The target is a bacterial putative Se/S carrier protein-like domain-containing protein.

Target sequence: MSEYGIVLFDTTQAAIKAEKALDQAGIKTKLIPVPRHISANCGISLRFDVTLIAVVESELAAKGVPVSAVLPLEQT

Starting nanobody, numbered sequentially along the chain: QLQLVESGGGLVQAGGSLRLSCTASGSTRLFGWFRQGPGKEREFVAVINSYGGRIYYVDSVKGRFTISRDNAKNTLYLQMNSLKSEDTAVYYCAAQDDGDDIKIYWGKGTRVTVSS

Here is the predicted structure of the unmutated complex.
């Protein structure tokens, strides 16, 4: 089981909106570059505690933030 | 380090009620309940934000469980009504602190057993 989850976005603007929405909801996340093992593309993603996947999905949907994916972040 | 202490678990018959409490040693952002049933992975139950206004529930408990918090006491509550045998689990209090860390801090858990 991974320690973190990650949100992927099509745009930097969506990533920033998501981080702000989650912070206003009291959910701590961290903007990070998209990890290379997930995608070779440049971009910004949000890392969060993996146990919060359902909560993060619910909040971003409620705030109308477009996301590409929300998934567990596999790493060592 | 944020410390979380749960209480209120016990044995209850199906259809009954229990109220769980969790006291945090400091300020929290996210505050919530997770549970782990026999042979299952830990699952999300209910979460409330630092302002008490945004509440999330897993579908299986909606309408039966109510989460609330008392910010003056750094205490989280879970009112569990209409309990079913499938609710049998160790219930864990979970929180994020006000620091830079995105990790969840966990309590030791309190056992809830629902008998038929």
């Amino acid at each position: 089981m991974s320690e973190y989850g990650i949100v992927l976005f099509d745009t930097t603007q969506a990533a920033i909106k998501a981080e702000k929405a989650l912070d206003q909801a009291g959910i701590k996340t961290k903007l990070i570059p998209v990890p290379r093992h997930i995608s070779a593309n440049c971009g910004i993603s949000l890392r969060f505690d993996v146990t919060l996947i359902a909560v993060v999905e619910s909040e971003l949907a409620a705030k109308g933030v477009p996301v590409s994916a929300v998934l567990p972040l596999e790493q060592t | 380090q944020l410390q979380l202490v749960e209480s209120g678990g016990g044995l209850v018959q199906a259809g009954g009620s229990l109220r769980l409490s969790c006291t945090a040693s400091g300020s929290t952002r996210l505050f919530g309940w997770f549970r782990q049933g026999p042979g299952k992975e830990r699952e999300f139950v209910a979460v409330i934000n630092s302002y008490g206004g945004r509440i999330y529930y897993v579908d299986s408990v909606k309408g039966r469980f109510t989460i609330s918090r008392d910010n003056a006491k750094n205490t989280l509550y879970l009112q569990m009504n209409s309990l079913k045998s499938e609710d049998t689990a160790v219930y864990y209090c979970a929180a994020q602190d006000d620091g830079d860390d995105i990790k969840i801090y966990w309590g030791k858990g309190t056992r809830v057993t629902v008998s038929s």

Every structure and every effect on binding described here is a computed prediction, not a measurement.

## Step 1: V47M

The binder's V47 rests against V55, in a helix of the target. What happens when it becomes a longer, more flexible methionine?

Result: The modelled interface improves, and V47M is carried forward. M47 keeps the contact with the target's V55 and also reaches L52, probably covering more of this hydrophobic patch than valine can.

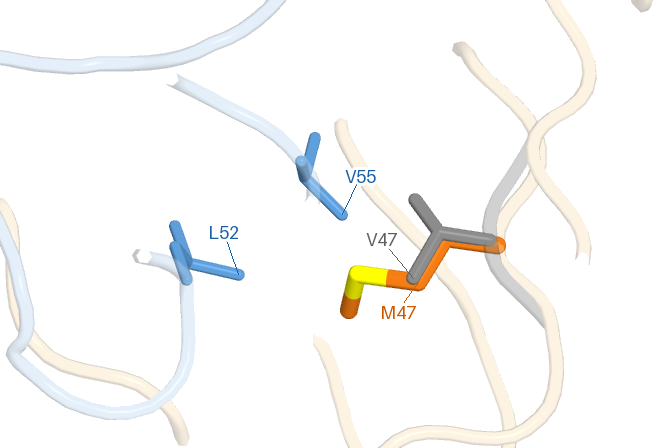
V47M, with the old side chain in gray, the new one in orange and target residues L52 and V55 in blue. In every panel, a dashed line is a polar contact in that particular model; the description keeps to bonds found in a majority of the models.

## Step 2: R54Y

The binder's R54 forms a salt bridge with the target's E59. How does an uncharged tyrosine fare in its place?

Result: Predicted affinity is about the same, so R54 stays. Y54 lies against the target's A25 and E59 and hydrogen bonds to E59. The binder's Y56 loses its own hydrogen bond to E59 but gains contact with the target's S58, so gains and losses may cancel.

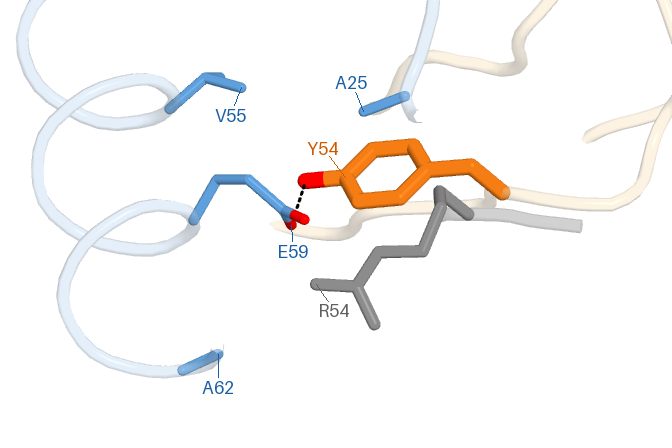
R54Y beside target residues A25, V55, E59 and A62.

## Step 3: L30T

The binder's L30 sits against the target's hydrophobic I27 and L52. What does a smaller, more polar threonine do here?

Result: The variant is predicted to bind more weakly than the best design so far, and L30 is retained. Threonine hydrogen bonds with the backbone of the target's G26 but loses both hydrophobic contacts, which appear to be worth more.

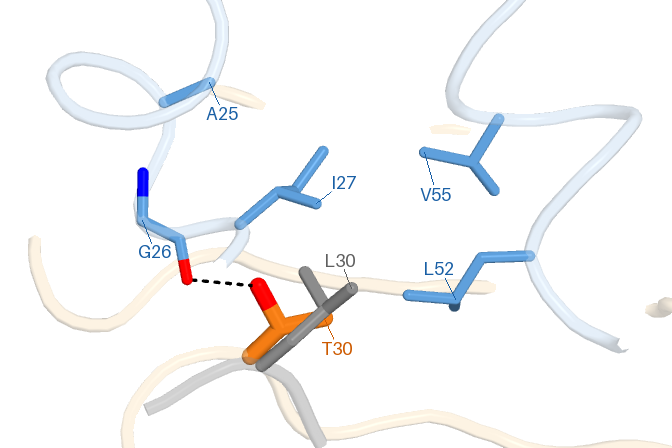
L30T with target residues G26, I27 and L52.

## Step 4: R54K

Lysine preserves the positive charge that the binder's R54 offers to the target's E59. Does the exchange matter?

Result: The modelled interface is essentially unchanged, and the mutation is not kept. K54 makes the same salt bridge, suggesting that arginine's particular shape is unnecessary here.

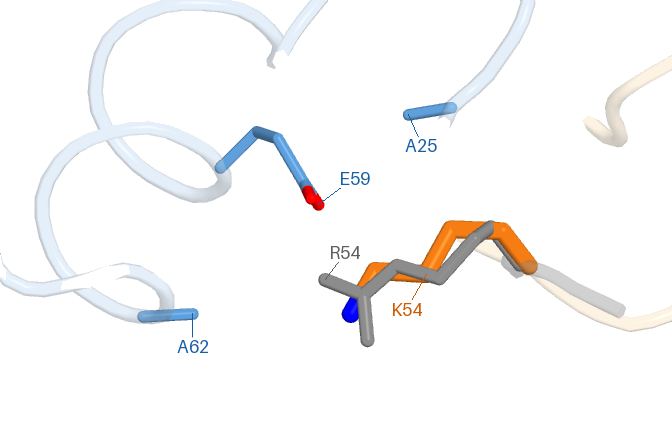
R54K near target residues A25, E59 and A62.

## Step 5: I104M

The binder's I104 touches the target's D49 and L52, and its backbone hydrogen bonds to D49. What follows from replacing it with methionine?

Result: This mutation is expected to enhance affinity, and it joins V47M in the best design so far. M104 has the same partners as isoleucine. Elsewhere, the binder's I102 gains contact with the target's K30, while its R29 and M47 lose touch with the target's G26 and L52, respectively. These contacts do not clearly explain the gain, though an unbranched side chain may settle in more easily.

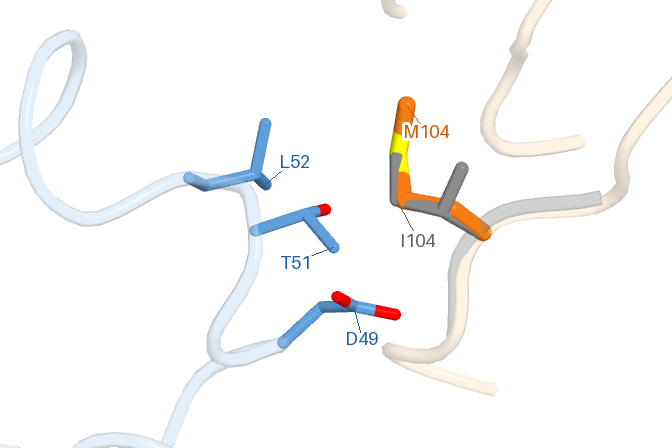
I104M with target residues D49, T51 and L52.

## Step 6: K103L

The binder's K103 forms a salt bridge with the target's E3 and lies against Y4 and D49. How does a hydrophobic leucine compare?

Result: The variant is predicted to bind more tightly, so K103L is carried forward too. The salt bridge is gone, but L103 fits against the target's E3, Y4 and D49. Nonpolar contact around the Y4 ring seems to matter more than pairing charges.

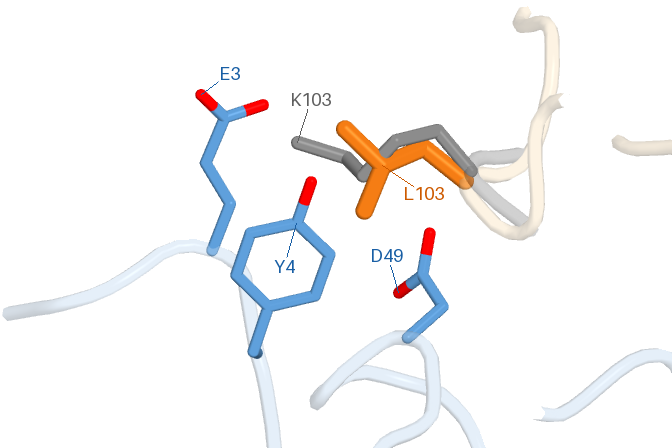
K103L alongside target residues E3, Y4 and D49.

## Step 7: R29T

The binder's R29 makes a salt bridge with the target's D23, hydrogen bonds to its backbone, and touches G26 and K28. What is the effect of a short threonine?

Result: Expected affinity hardly moves, and R29 stays. Threonine gives up the target's D23 and K28, remains against G26 and hydrogen bonds to its backbone. The new bond may compensate, or the salt bridge may contribute little to begin with.

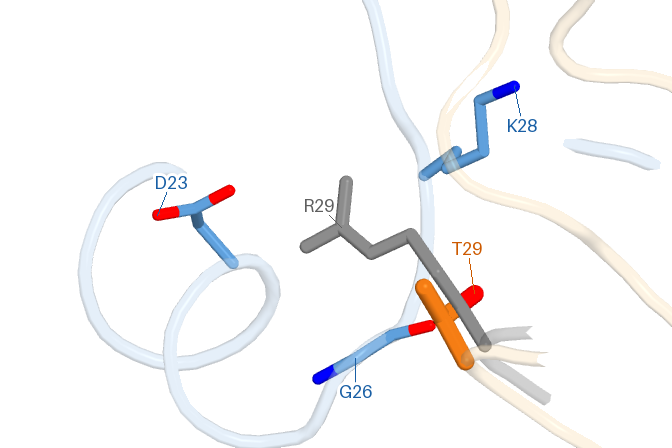
R29T with target residues D23, G26 and K28.

## Step 8: D97I

The binder's D97 engages the target's K28 through a salt bridge and a hydrogen bond from its own backbone. What if it becomes isoleucine?

Result: The modelled interface deteriorates, and the mutation is dropped. I97 makes neither interaction and only grazes K28. A bulky, nonpolar side chain may sit poorly in the binder loop that surrounds this lysine.

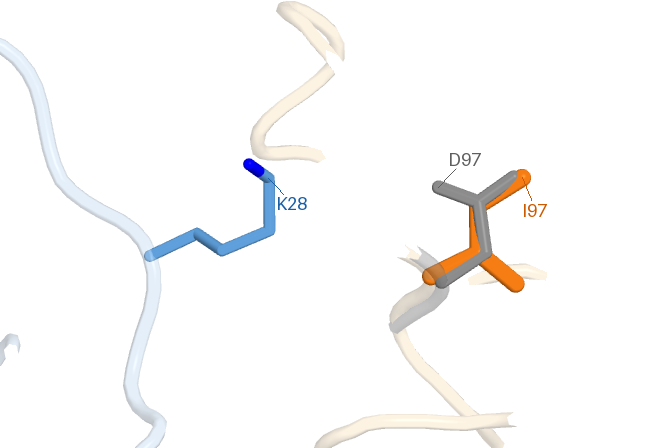
D97I next to the target's K28.

## Step 9: L30K

The binder's L30 still contacts the target's I27 and L52. How does the design respond to a long, positively charged lysine here?

Result: It is expected to be a much weaker binder, so L30 remains. The prediction gives no reliable placement of the binder, leaving its new contacts unknown. A likely cause is the cost of putting a charge against hydrophobic residues, consistent with the milder loss from threonine.

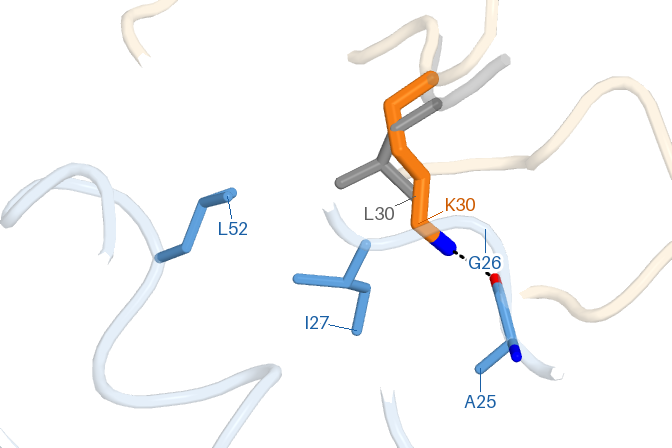
L30K with target residues A25, G26, I27 and L52.

## Step 10: D97E

Glutamate has the same charge as the binder's D97, the salt bridge partner of the target's K28, but is one carbon longer. What does this mutation do?

Result: It is expected to reduce affinity and is set aside. E97 has little contact with K28, the binder's D101 loses its backbone hydrogen bond to that lysine, and the binder's R29 brings a positive charge close to it. Negative charge is evidently not enough; as with isoleucine, the larger side chain may disturb the loop.

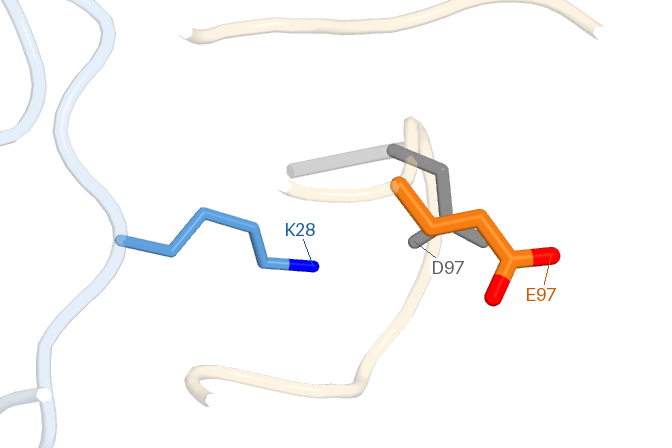
D97E beside the target's K28.

## Step 11: M47W

In the best design so far, the binder's M47 touches the target's V55. What happens with the large rings of tryptophan in this position?

Result: The variant is predicted to bind more weakly, and M47 is kept. W47 contacts the target's I27 as well as V55, and the binder's L30 gains a backbone hydrogen bond with the target's G26. However, the binder's Y56 loses contact with V55, suggesting that tryptophan crowds a patch that accommodates methionine.

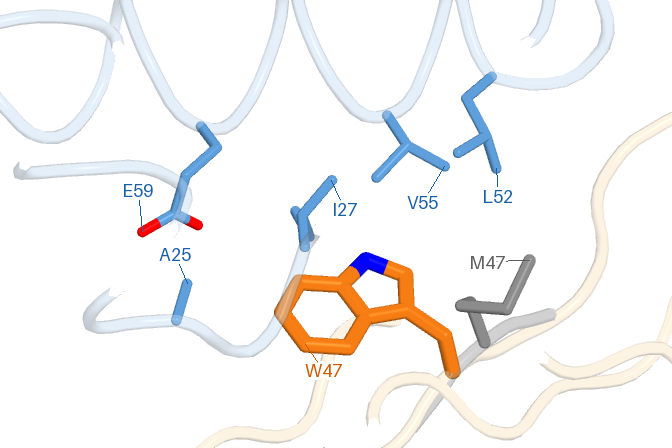
M47W among target residues I27, L52, V55 and E59.

## Step 12: D97S

The binder's D97 holds the target's K28 with both its side chain and its backbone. How does a small, uncharged serine compare?

Result: Predicted binding is about level with the best design so far, which keeps D97. S97 scarcely reaches K28, and the binder's D101 again loses its backbone hydrogen bond to it. Those losses alone therefore cannot explain the isoleucine and glutamate outcomes. Being small and polar may matter more here than forming the salt bridge.

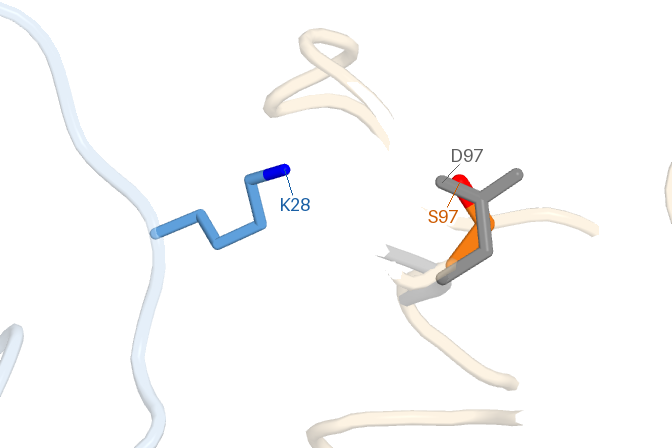
D97S near the target's K28.

## Step 13: Q96L

The binder's Q96 lies along the target's K28 and hydrogen bonds to its backbone. What changes with leucine, which is similar in size but nonpolar?

Result: The modelled interface neither improves nor deteriorates appreciably, and Q96 stays. L96 loses the hydrogen bond but still rests on K28, so that contact may be sufficient.

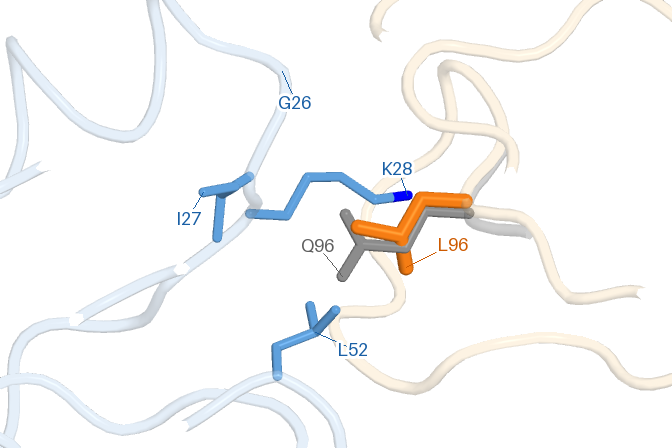
Q96L with target residues G26, I27, K28 and L52.

## Step 14: L103S

The binder's L103 sits against the target's E3, Y4 and D49. What is the effect of serine here?

Result: The mutation is expected to reduce affinity sharply, and L103 is retained. S103 loses E3 and only brushes Y4 and D49. Both lysine and leucine offer a substantial hydrocarbon surface, which this site probably needs and serine cannot supply.

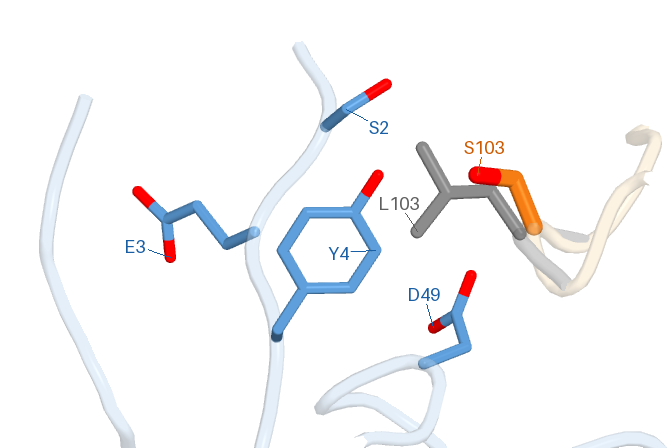
L103S with target residues S2, E3, Y4 and D49.

## Step 15: G99W

The binder's G99 hydrogen bonds to the target's K28 through its backbone. What happens when it becomes tryptophan?

Result: The variant is expected to be a weaker binder, so G99 stays. W99 loses the hydrogen bond and makes only marginal contact with K28. The loop may rely on glycine's flexibility or small size to turn its backbone toward the lysine.

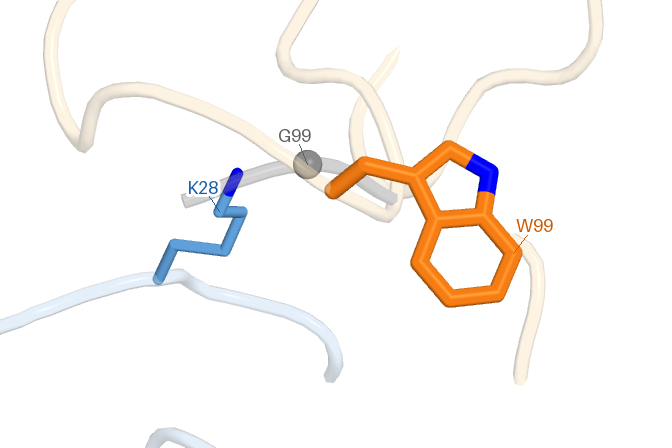
G99W next to the target's K28.

## Step 16: R54M

The binder's R54 lies against the target's E59 and pairs with its charge, but is also near the target's positive K63. How does a neutral methionine fare?

Result: Predicted affinity is much the same, and the mutation is not adopted. M54 sheds both the salt bridge and the possible repulsion, and touches the target's I27, V55 and E59. The binder's Y56 gains a hydrogen bond to the E59 backbone. Together with the tyrosine and lysine variants, this suggests a position that accepts long side chains of varied chemistry.

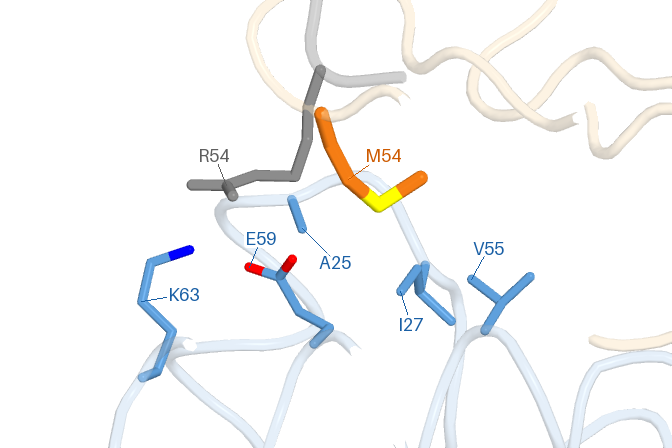
R54M among target residues I27, V55, E59 and K63.

## Step 17: I102F

The binder's I102 nestles among the target's Y4, K28, T29, R47 and F48. What does phenylalanine, also hydrophobic but aromatic, do in its place?

Result: The modelled interface deteriorates greatly, and I102 is kept. F102 touches the target's K28, T29 and K30 but loses Y4, R47 and F48. The salt bridges from the binder's R29 and D97 to the target's D23 and K28 also disappear. The target's A25 loses contact with the binder's N49 and gains it with R54. The ring probably cannot fit the space isoleucine fills, shifting the wider interface.

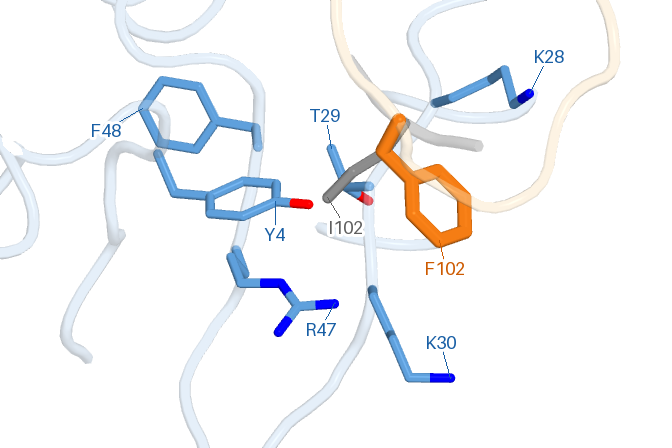
I102F with target residues Y4, K28, T29, K30, R47 and F48.

## The best design overall

The best design carries V47M/K103L/I104M. It is predicted to bind far more tightly than the starting nanobody, and its interface is modelled with confidence.

Final sequence: QLQLVESGGGLVQAGGSLRLSCTASGSTRLFGWFRQGPGKEREFVAMINSYGGRIYYVDSVKGRFTISRDNAKNTLYLQMNSLKSEDTAVYYCAAQDDGDDILMYWGKGTRVTVSS

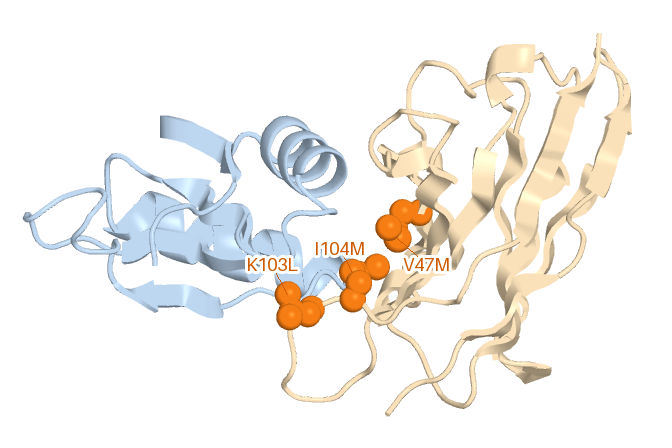
The whole final complex, with the target in pale blue, the binder in pale orange and the V47M/K103L/I104M side chains as orange spheres.

## What this target wants from a binder

The predictions favor hydrophobic side chains of suitable size at the core of the interface. On the binder, that means leucine at 30 against the target's I27 and L52, isoleucine at 102 among Y4, R47 and F48, and leucine at 103 over E3, Y4 and D49. Methionine is preferred at binder position 47, facing the target's V55, and at 104, facing D49 and L52.

Around the target's K28, the predictions favor a binder loop with glycine at 99 and a small polar residue, aspartate or serine, at 97. Individual salt bridges seem less important than fit, and binder positions 29, 54 and 96 tolerate the alternatives tried.

The binder changes most worth avoiding, given their large predicted losses, are lysine at 30, phenylalanine at 102 and serine at 103. The predictions also disfavor threonine at 30, tryptophan at 47 or 99, and isoleucine or glutamate at 97.